# Mutating a nanobody against a PASTA domain-containing protein

The starting design is a nanobody that lies against the strands, loops and helical face of its target, a PASTA domain-containing protein from Actinomycetota (the sequence may be a single domain).

Target sequence: MANTRVHRLISDGPPIRTWVMPDLGGLGRQRAESWVEDSGFRVTVRQVRITGRPAGTVVGQLPLAGYPIRSNDIVELTVAR

Starting nanobody: QVQLVESGGGLVQAGGSLRLSCAASGRSISNYTVGWFRQAPGKERDIVAAINSSGSTTYYADSVKGRFTISRDNAKNTVYLQMNSLKPEDTAVYYCNAVTLDKGTGRLYQSWGQGTQVTVSS

Folding the sequences together gives this model.
Amino acid sequence: MANTRVHRLISDGPPIRTWVMPDLGGLGRQRAESWVEDSGFRVTVRQVRITGRPAGTVVGQLPLAGYPIRSNDIVELTVAR
Amino acid sequence: QVQLVESGGGLVQAGGSLRLSCAASGRSISNYTVGWFRQAPGKERDIVAAINSSGSTTYYADSVKGRFTISRDNAKNTVYLQMNSLKPEDTAVYYCNAVTLDKGTGRLYQSWGQGTQVTVSS
């Protein structure tokens, strides 16, 4: 039960503790938050005013795409407002 | 769905070099974040290096920093791991993993290769 959301992020691959962080850029905020939480991570959101980007879309993330992520890590989403 | 095949493994003496290739087919790898993982007997598979879709961001595990270099050639649909100054503790099966997330649905797509054995003798 405790690892159900982590399995969804990791899909049908072998059991591992560390995964590669995907690129969440351009995803809508609600969908990005749901994906992060369903995958077993915590999420925080900060909003920035940014010209030329639709409000409510992810424009930044930590960890960056390509960096490792592990169970219970915190993902920070930066969302355009 | 992308299919991945690793190659370039083998037996090498400590201090030597190998270059691993992860060749993708079925789809372009250009929108995928790709990682190299390794698994020694009795150990968990764990990340070695990774590279984002553009190649602008790379990650290396502490144990390989300064010795391994990940790179990608999207025109050839291939990701590489250059391994220099190899040590016996680098002995493992090396796997590549490619992940991408559909922005419209939020669905994650990923693939793993079958692995290539690297054996470093002392």
């Amino acid at each position: 039960m405790a690892n159900t959301r982590v399995h969804r992020l990791i899909s049908d691959g072998p059991p591992i503790r560390t995964w590669v962080m995907p690129d969440l850029g351009g995803l809508g905020r609600q969908r990005a938050e749901s994906w992060v939480e369903d995958s077993g991570f915590r999420v925080t959101v900060r909003q920035v005013r940014i010209t030329g980007r639709p409000a409510g879309t992810v424009v930044g993330q930590l960890p960056l795409a390509g960096y490792p992520i592990r169970s219970n890590d915190i993902v920070e989403l930066t969302v355009a407002r | 769905q992308v299919q991945l095949v690793e190659s370039g493994g083998g037996l090498v003496q400590a201090g030597g070099s190998l270059r691993l290739s992860c060749a993708a087919s079925g789809r372009s790898i250009s929108n995928y974040t790709v990682g190299w993982f390794r698994q020694a007997p009795g150990k968990e598979r764990d990340i070695v290096a990774a590279i984002n879709s553009s190649g602008s961001t790379t990650y290396y595990a502490d144990s390989v920093k300064g010795r391994f270099t990940i790179s990608r050639d999207n025109a050839k649909n291939t990701v590489y791991l250059q391994m220099n100054s190899l040590k016996p503790e680098d002995t493992a099966v090396y796997y590549c993993n490619a992940v991408t997330l559909d922005k419209g649905t939020g669905r994650l797509y990923q693939s793993w290769g079958q692995g290539t054995q690297v054996t470093v003798s002392s």

Numbering is sequential along each chain and follows no antibody scheme. The nanobody's framework, including F37 and I47, covers the target strand from T18 to V20. CDR1 also meets target V20, CDR2 rests along target L64 to P68, and CDR3 reaches across the target's P22 to L27 loop to its helical R31 and W35.

All structures and effects on binding described here come from computation, with no experiment behind them. Each variant is made from the best design so far and compared with it.

## G106N

Q: In CDR3, G106 only brushes target L27, R31 and W35. What does asparagine do here?

A: Predicted affinity decreases sharply, and the starting design is kept. N106 makes only faint contact with target R31, while binder D46, K103 and T105 lose hydrogen bonds to target T18, D23 and R31, respectively. The side chain may disturb a loop shape that glycine allows.

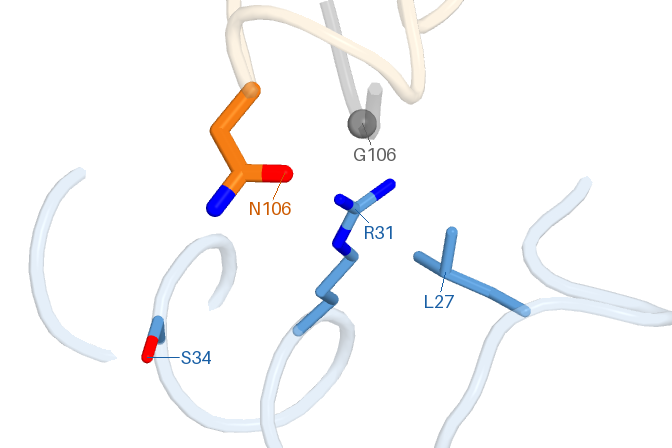
G106N is shown with the old residue in gray, the new one in orange and target L27, R31 and S34 in blue. In every panel, a dashed line is a polar contact in that particular model; some don't hold up in repeat predictions, and the text doesn't count them.

## G104V

Q: G104, also in CDR3, grazes target R31. How does valine compare?

A: Predicted affinity increases, and G104V is carried forward. The V104 backbone hydrogen-bonds to target R31, and binder L101 gains contact with target P22 and L24. Since the new bond uses the backbone, branched valine probably helps by restricting the loop to a useful shape.

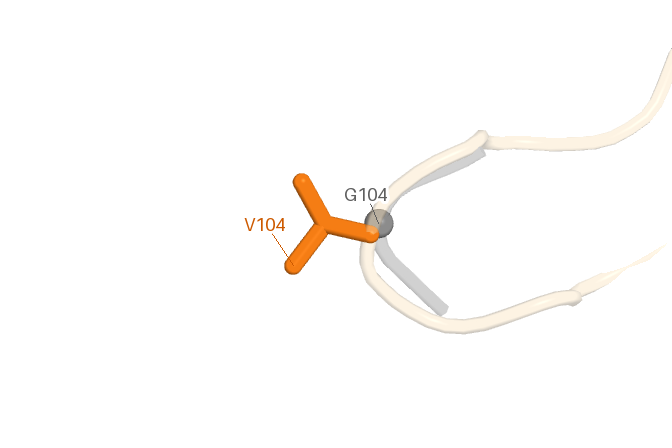
G104V is shown with no target residue near enough to draw.

## T33Q/L101M

Q: T33 in CDR1 rests on target V20, and L101 in CDR3 lies against target P22, L24 and W35. What happens when they become glutamine and methionine?

A: The pair increases predicted affinity, and both mutations are kept. Q33 reaches target P22, A65 and G66 and hydrogen-bonds to the backbone of target D23, while M101 settles against target L27 and W35. Glutamine's length seems suited to bridging the target loops, and flexible methionine to the hydrophobic patch, but neither can be credited separately.

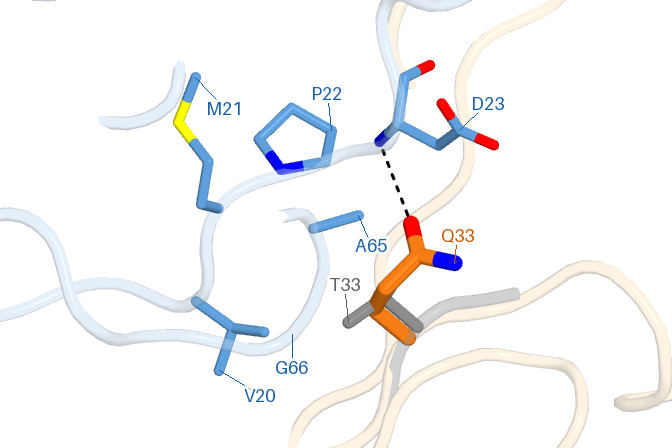
T33Q is shown among target V20, M21, P22, D23, A65 and G66.

## K103T/G106K

Q: In CDR3, K103 forms a salt bridge with target D23 and hydrogen-bonds to the target backbone at D23 and G25, while G106 skims target L27, R31 and W35. What if they become threonine and lysine, respectively?

A: Predicted affinity decreases, so neither is kept. T103 scarcely reaches target G25, and K106 leans on target R31, which loses its hydrogen bond to binder T105. Losing the long, charged K103 is a plausible cause, though a lysine beside positive R31 could also contribute.

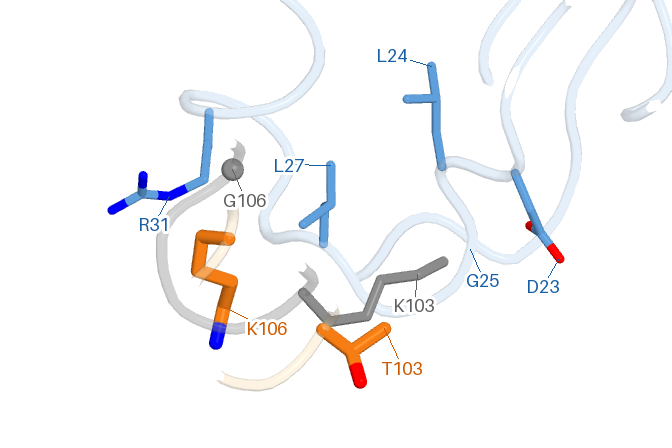
K103T/G106K is shown with target D23, L24, G25, L27 and R31.

## T57N

Q: T57 in CDR2 sits against target Y67. What is the effect of asparagine?

A: Predicted affinity is essentially unchanged, and threonine stays. N57 touches the same ring, suggesting that either small polar side chain serves.

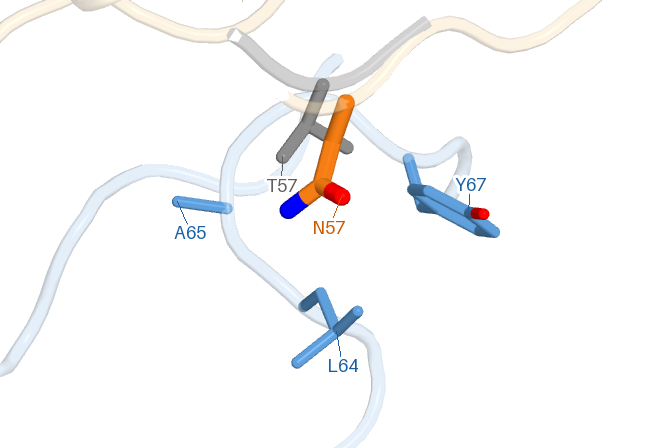
T57N is shown beside target L64, A65 and Y67.

## L108H

Q: L108 in CDR3 contacts target H7, R8, L9, P22 and W35. How does histidine fare?

A: There is little change in predicted affinity, and leucine remains. H108 holds on to only target P22 and W35, so the contacts with target H7 to L9 probably add little.

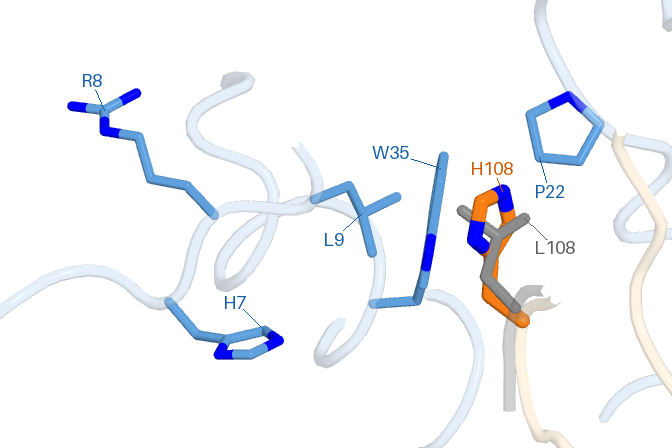
L108H is shown with target H7, R8, L9, P22 and W35.

## I51S/Y59S

Q: In CDR2, I51 lightly touches target G66 and Y59 lies on target P68. What follows when both become serine?

A: Predicted affinity holds about level, and the pair is not adopted. S51 remains marginal, while S59 hydrogen-bonds to the backbone of target G66. That bond, with new contacts from binder A50 to target V20 and binder N52 to target A65, may offset the missing ring.

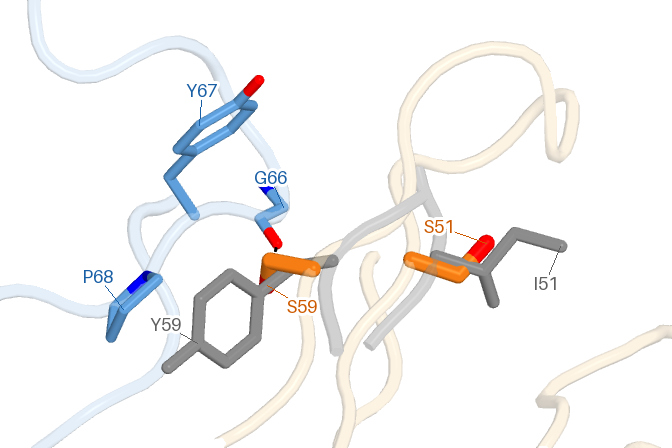
I51S/Y59S is shown beside target G66, Y67 and P68.

## Y59L

Q: What if binder Y59, lying on target P68, changes alone to leucine?

A: A large decrease in predicted affinity follows, and tyrosine is retained. The nanobody cannot be placed reliably on the target, so there are no contacts to explain the result. Branched leucine may offer neither tyrosine's flat face nor serine's hydrogen bond.

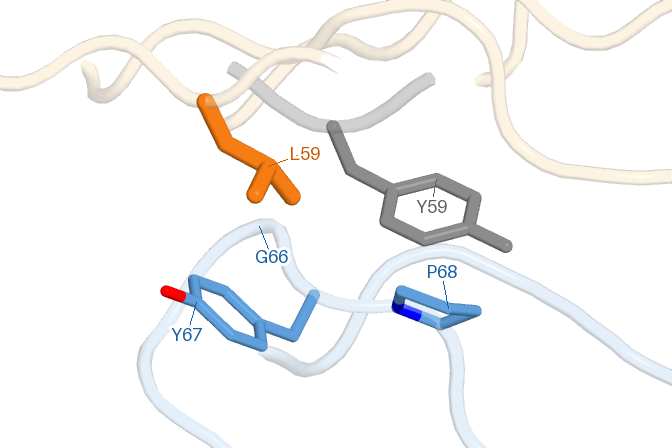
Y59L is shown with target G66, Y67 and P68.

## V99R/V104A

Q: In CDR3, V99 nestles against target V20 and P22, and the V104 backbone bonds to target R31. What do arginine at 99 and alanine at 104 do?

A: Together they decrease predicted affinity steeply and are discarded. The modelled arrangement is too uncertain to read contacts from. A large charged residue may fit the nonpolar patch poorly, and alanine may loosen the loop, but their effects cannot be separated.

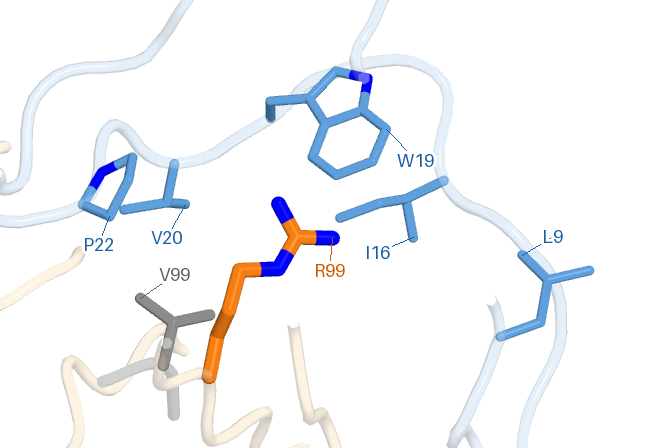
V99R is shown with target L9, I16, W19, V20 and P22.

## G106S

Q: Binder G106 has only glancing contact with target L27, R31 and W35. What does serine change?

A: Predicted affinity stays about the same, and glycine is kept. S106 touches target R31 and hydrogen-bonds to it. Serine seems small enough for the loop, though its bond may gain little over bonding to water.

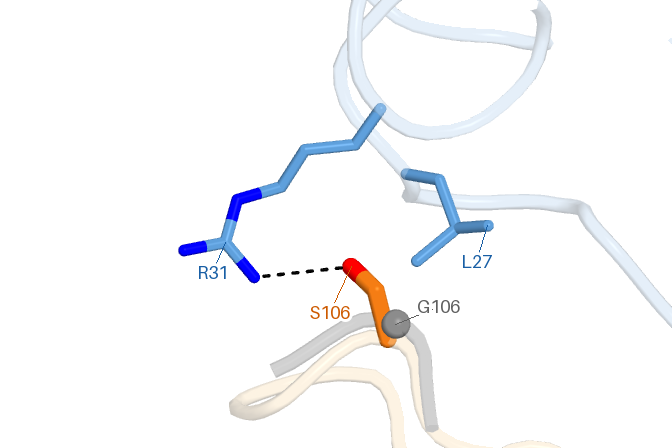
G106S is shown next to target L27 and R31.

## V104I

Q: Binder V104 meets target R31 through a backbone hydrogen bond. How does isoleucine compare?

A: The swap leaves predicted affinity much as it was, so valine stays. I104 makes the same bond, consistent with either branched residue supporting the loop's shape.

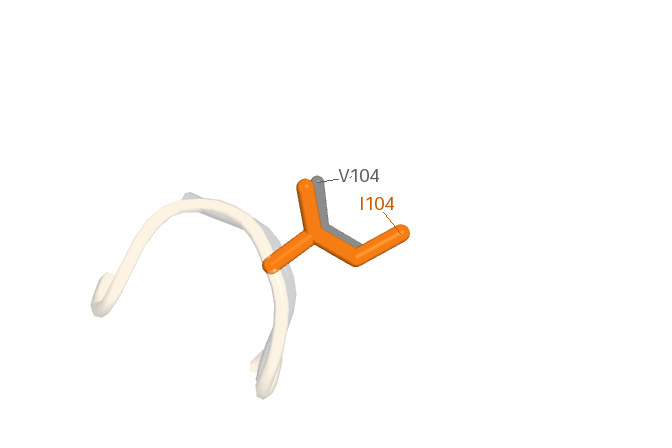
V104I is shown with no target residue close enough to appear.

## Y109V

Q: Y109 in CDR3 just reaches target T4. What happens with valine?

A: Predicted affinity hardly moves, and the mutation is set aside. V109 has no consistent target contact, suggesting that this position is peripheral.

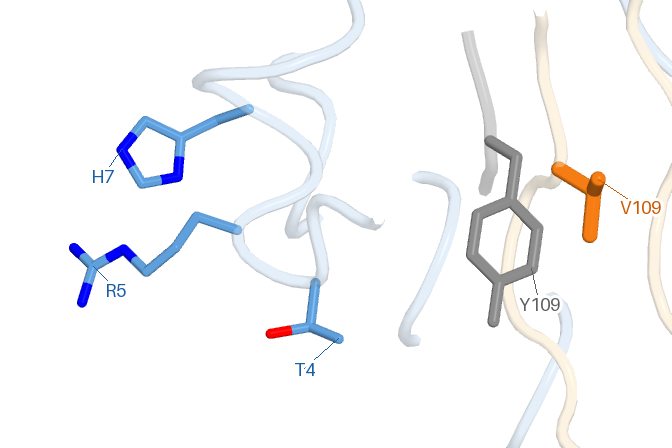
Y109V is shown with target T4, R5 and H7.

## G106L

Q: What does leucine do in place of binder G106, on the fringe of target L27, R31 and W35?

A: It decreases predicted affinity and is dropped. L106 presses against those residues and makes a backbone hydrogen bond to target W35, but binder M101 loses target L27 and binder V99 loses target V20. The added bulk may win contacts at the expense of more useful ones along CDR3.

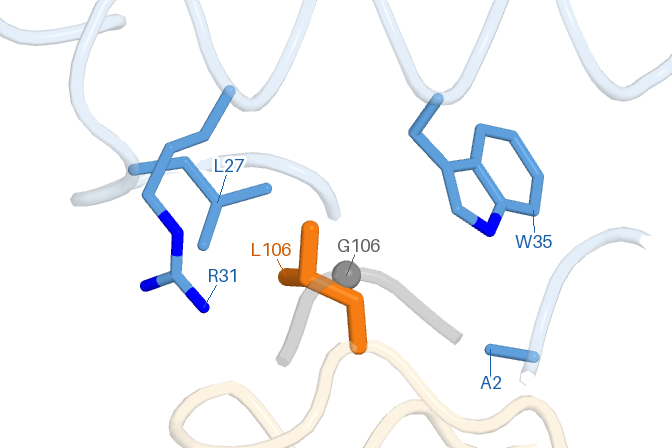
G106L is shown with target A2, L27, R31 and W35.

## A50G

Q: A50 in CDR2 grazes target V20 and G66. What comes of trimming it to glycine?

A: Predicted affinity increases, and A50G joins the best design so far. G50 only brushes target G66, but binder Q33, N52 and T57 gain close contacts with target D23, A65 and L64, respectively. Removing the methyl group may let CDR1 and CDR2 settle closer, outweighing a lost salt bridge between binder E44 and target R17.

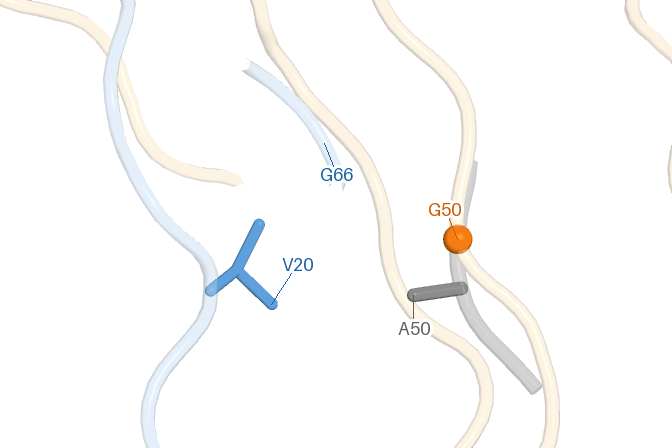
A50G is shown beside target V20 and G66.

## Y59R

Q: Binder Y59 now lies against target Y67 and P68. How does arginine fare there?

A: Predicted affinity decreases greatly, and tyrosine stays. R59 touches the same residues, and binder K103 loses contact with target L27, which hardly explains so large an effect. A flexible, charged chain may suit these target rings less well than an aromatic face.

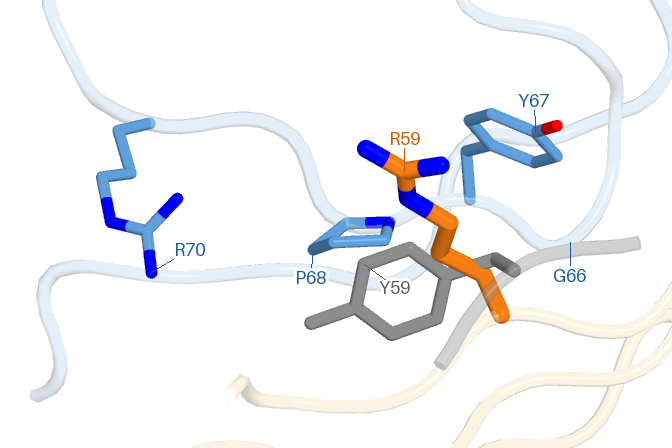
Y59R is shown with target G66, Y67, P68 and R70.

## D102Y

Q: D102 in CDR3 makes faint contact with target L27. What is the effect of tyrosine?

A: No appreciable change in predicted affinity results, and aspartate remains. Y102 finds no lasting partner on the target, so the side chain probably points away from it.

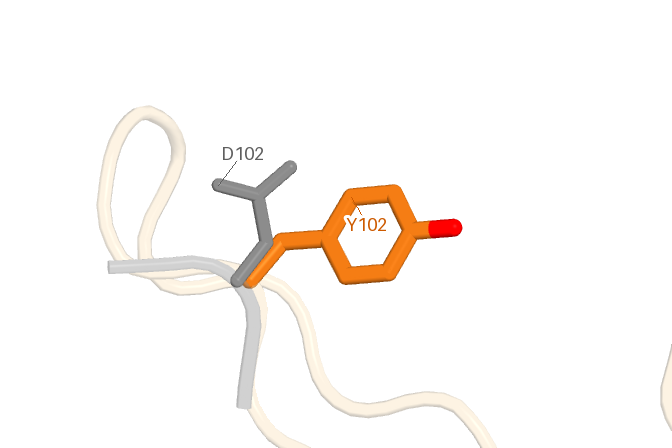
D102Y is shown with no target residue within drawing distance.

## Q33N/N52R

Q: Binder Q33 spans target P22, D23, A65 and G66 and bonds to the D23 backbone, while N52 in CDR2 touches target A65. What if they become asparagine and arginine, respectively?

A: The result is a large decrease in predicted affinity, and neither is kept. N33 retains target G66 but bonds to the backbone of target M21 instead, and R52 only skims target A65 and G66. Binder D46 and I47 also lose target T18. The shorter amide may fail to bridge the loops, or arginine may crowd the site.

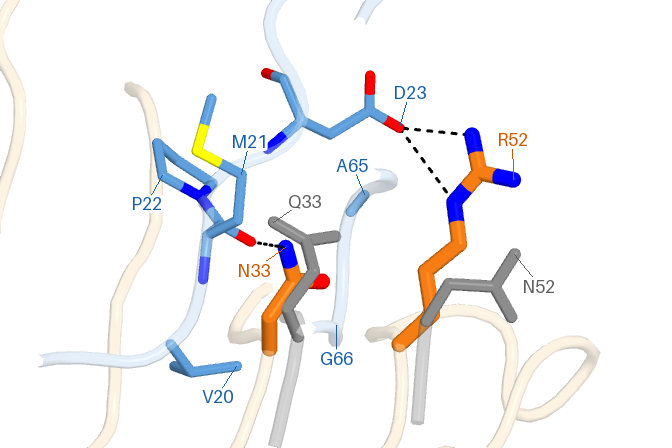
Q33N/N52R is shown among target V20, M21, P22, D23, A65 and G66.

## T33Q/A50G/L101M/G104V

The best design overall carries these four mutations. Its predicted affinity is far higher than that of the starting design, and its interface is modelled with confidence.

Final nanobody: QVQLVESGGGLVQAGGSLRLSCAASGRSISNYQVGWFRQAPGKERDIVAGINSSGSTTYYADSVKGRFTISRDNAKNTVYLQMNSLKPEDTAVYYCNAVTMDKVTGRLYQSWGQGTQVTVSS

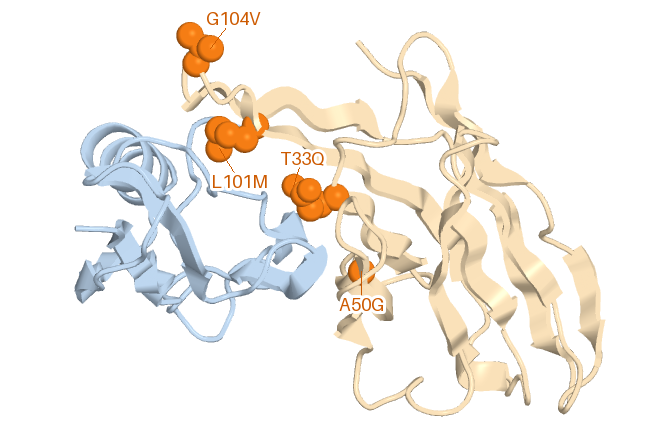
The whole final complex is shown with the target in pale blue, the binder in pale orange and T33Q/A50G/L101M/G104V as orange spheres.

## What this target wants from a binder

The predictions favor long polar side chains aimed at the target loop around D23, with binder Q33 bonding to its backbone and binder K103 pairing with its charge. Alongside them, nonpolar binder V99 and M101 cover target V20, P22, L27 and W35. These four binder positions change only in paired mutations, so their individual roles are inferred. In the unmutated framework, F37, D46 and I47 hold the target strand around T18.

Shape appears to matter as well. On the binder, the predictions favor glycine at 50, valine or isoleucine at 104, where the backbone bonds to target R31, and glycine or serine at 106. Binder Y59 suits target Y67 and P68, although serine is tolerated there together with I51S. Binder positions 57, 102, 108 and 109 accept the replacements tried without predicted benefit.

The predictions disfavor asparagine or leucine at binder position 106, leucine or arginine at 59, and the pairs K103T/G106K, V99R/V104A and Q33N/N52R. They favor side chains that let their neighbors stay seated, even when a larger residue would touch more of the target itself.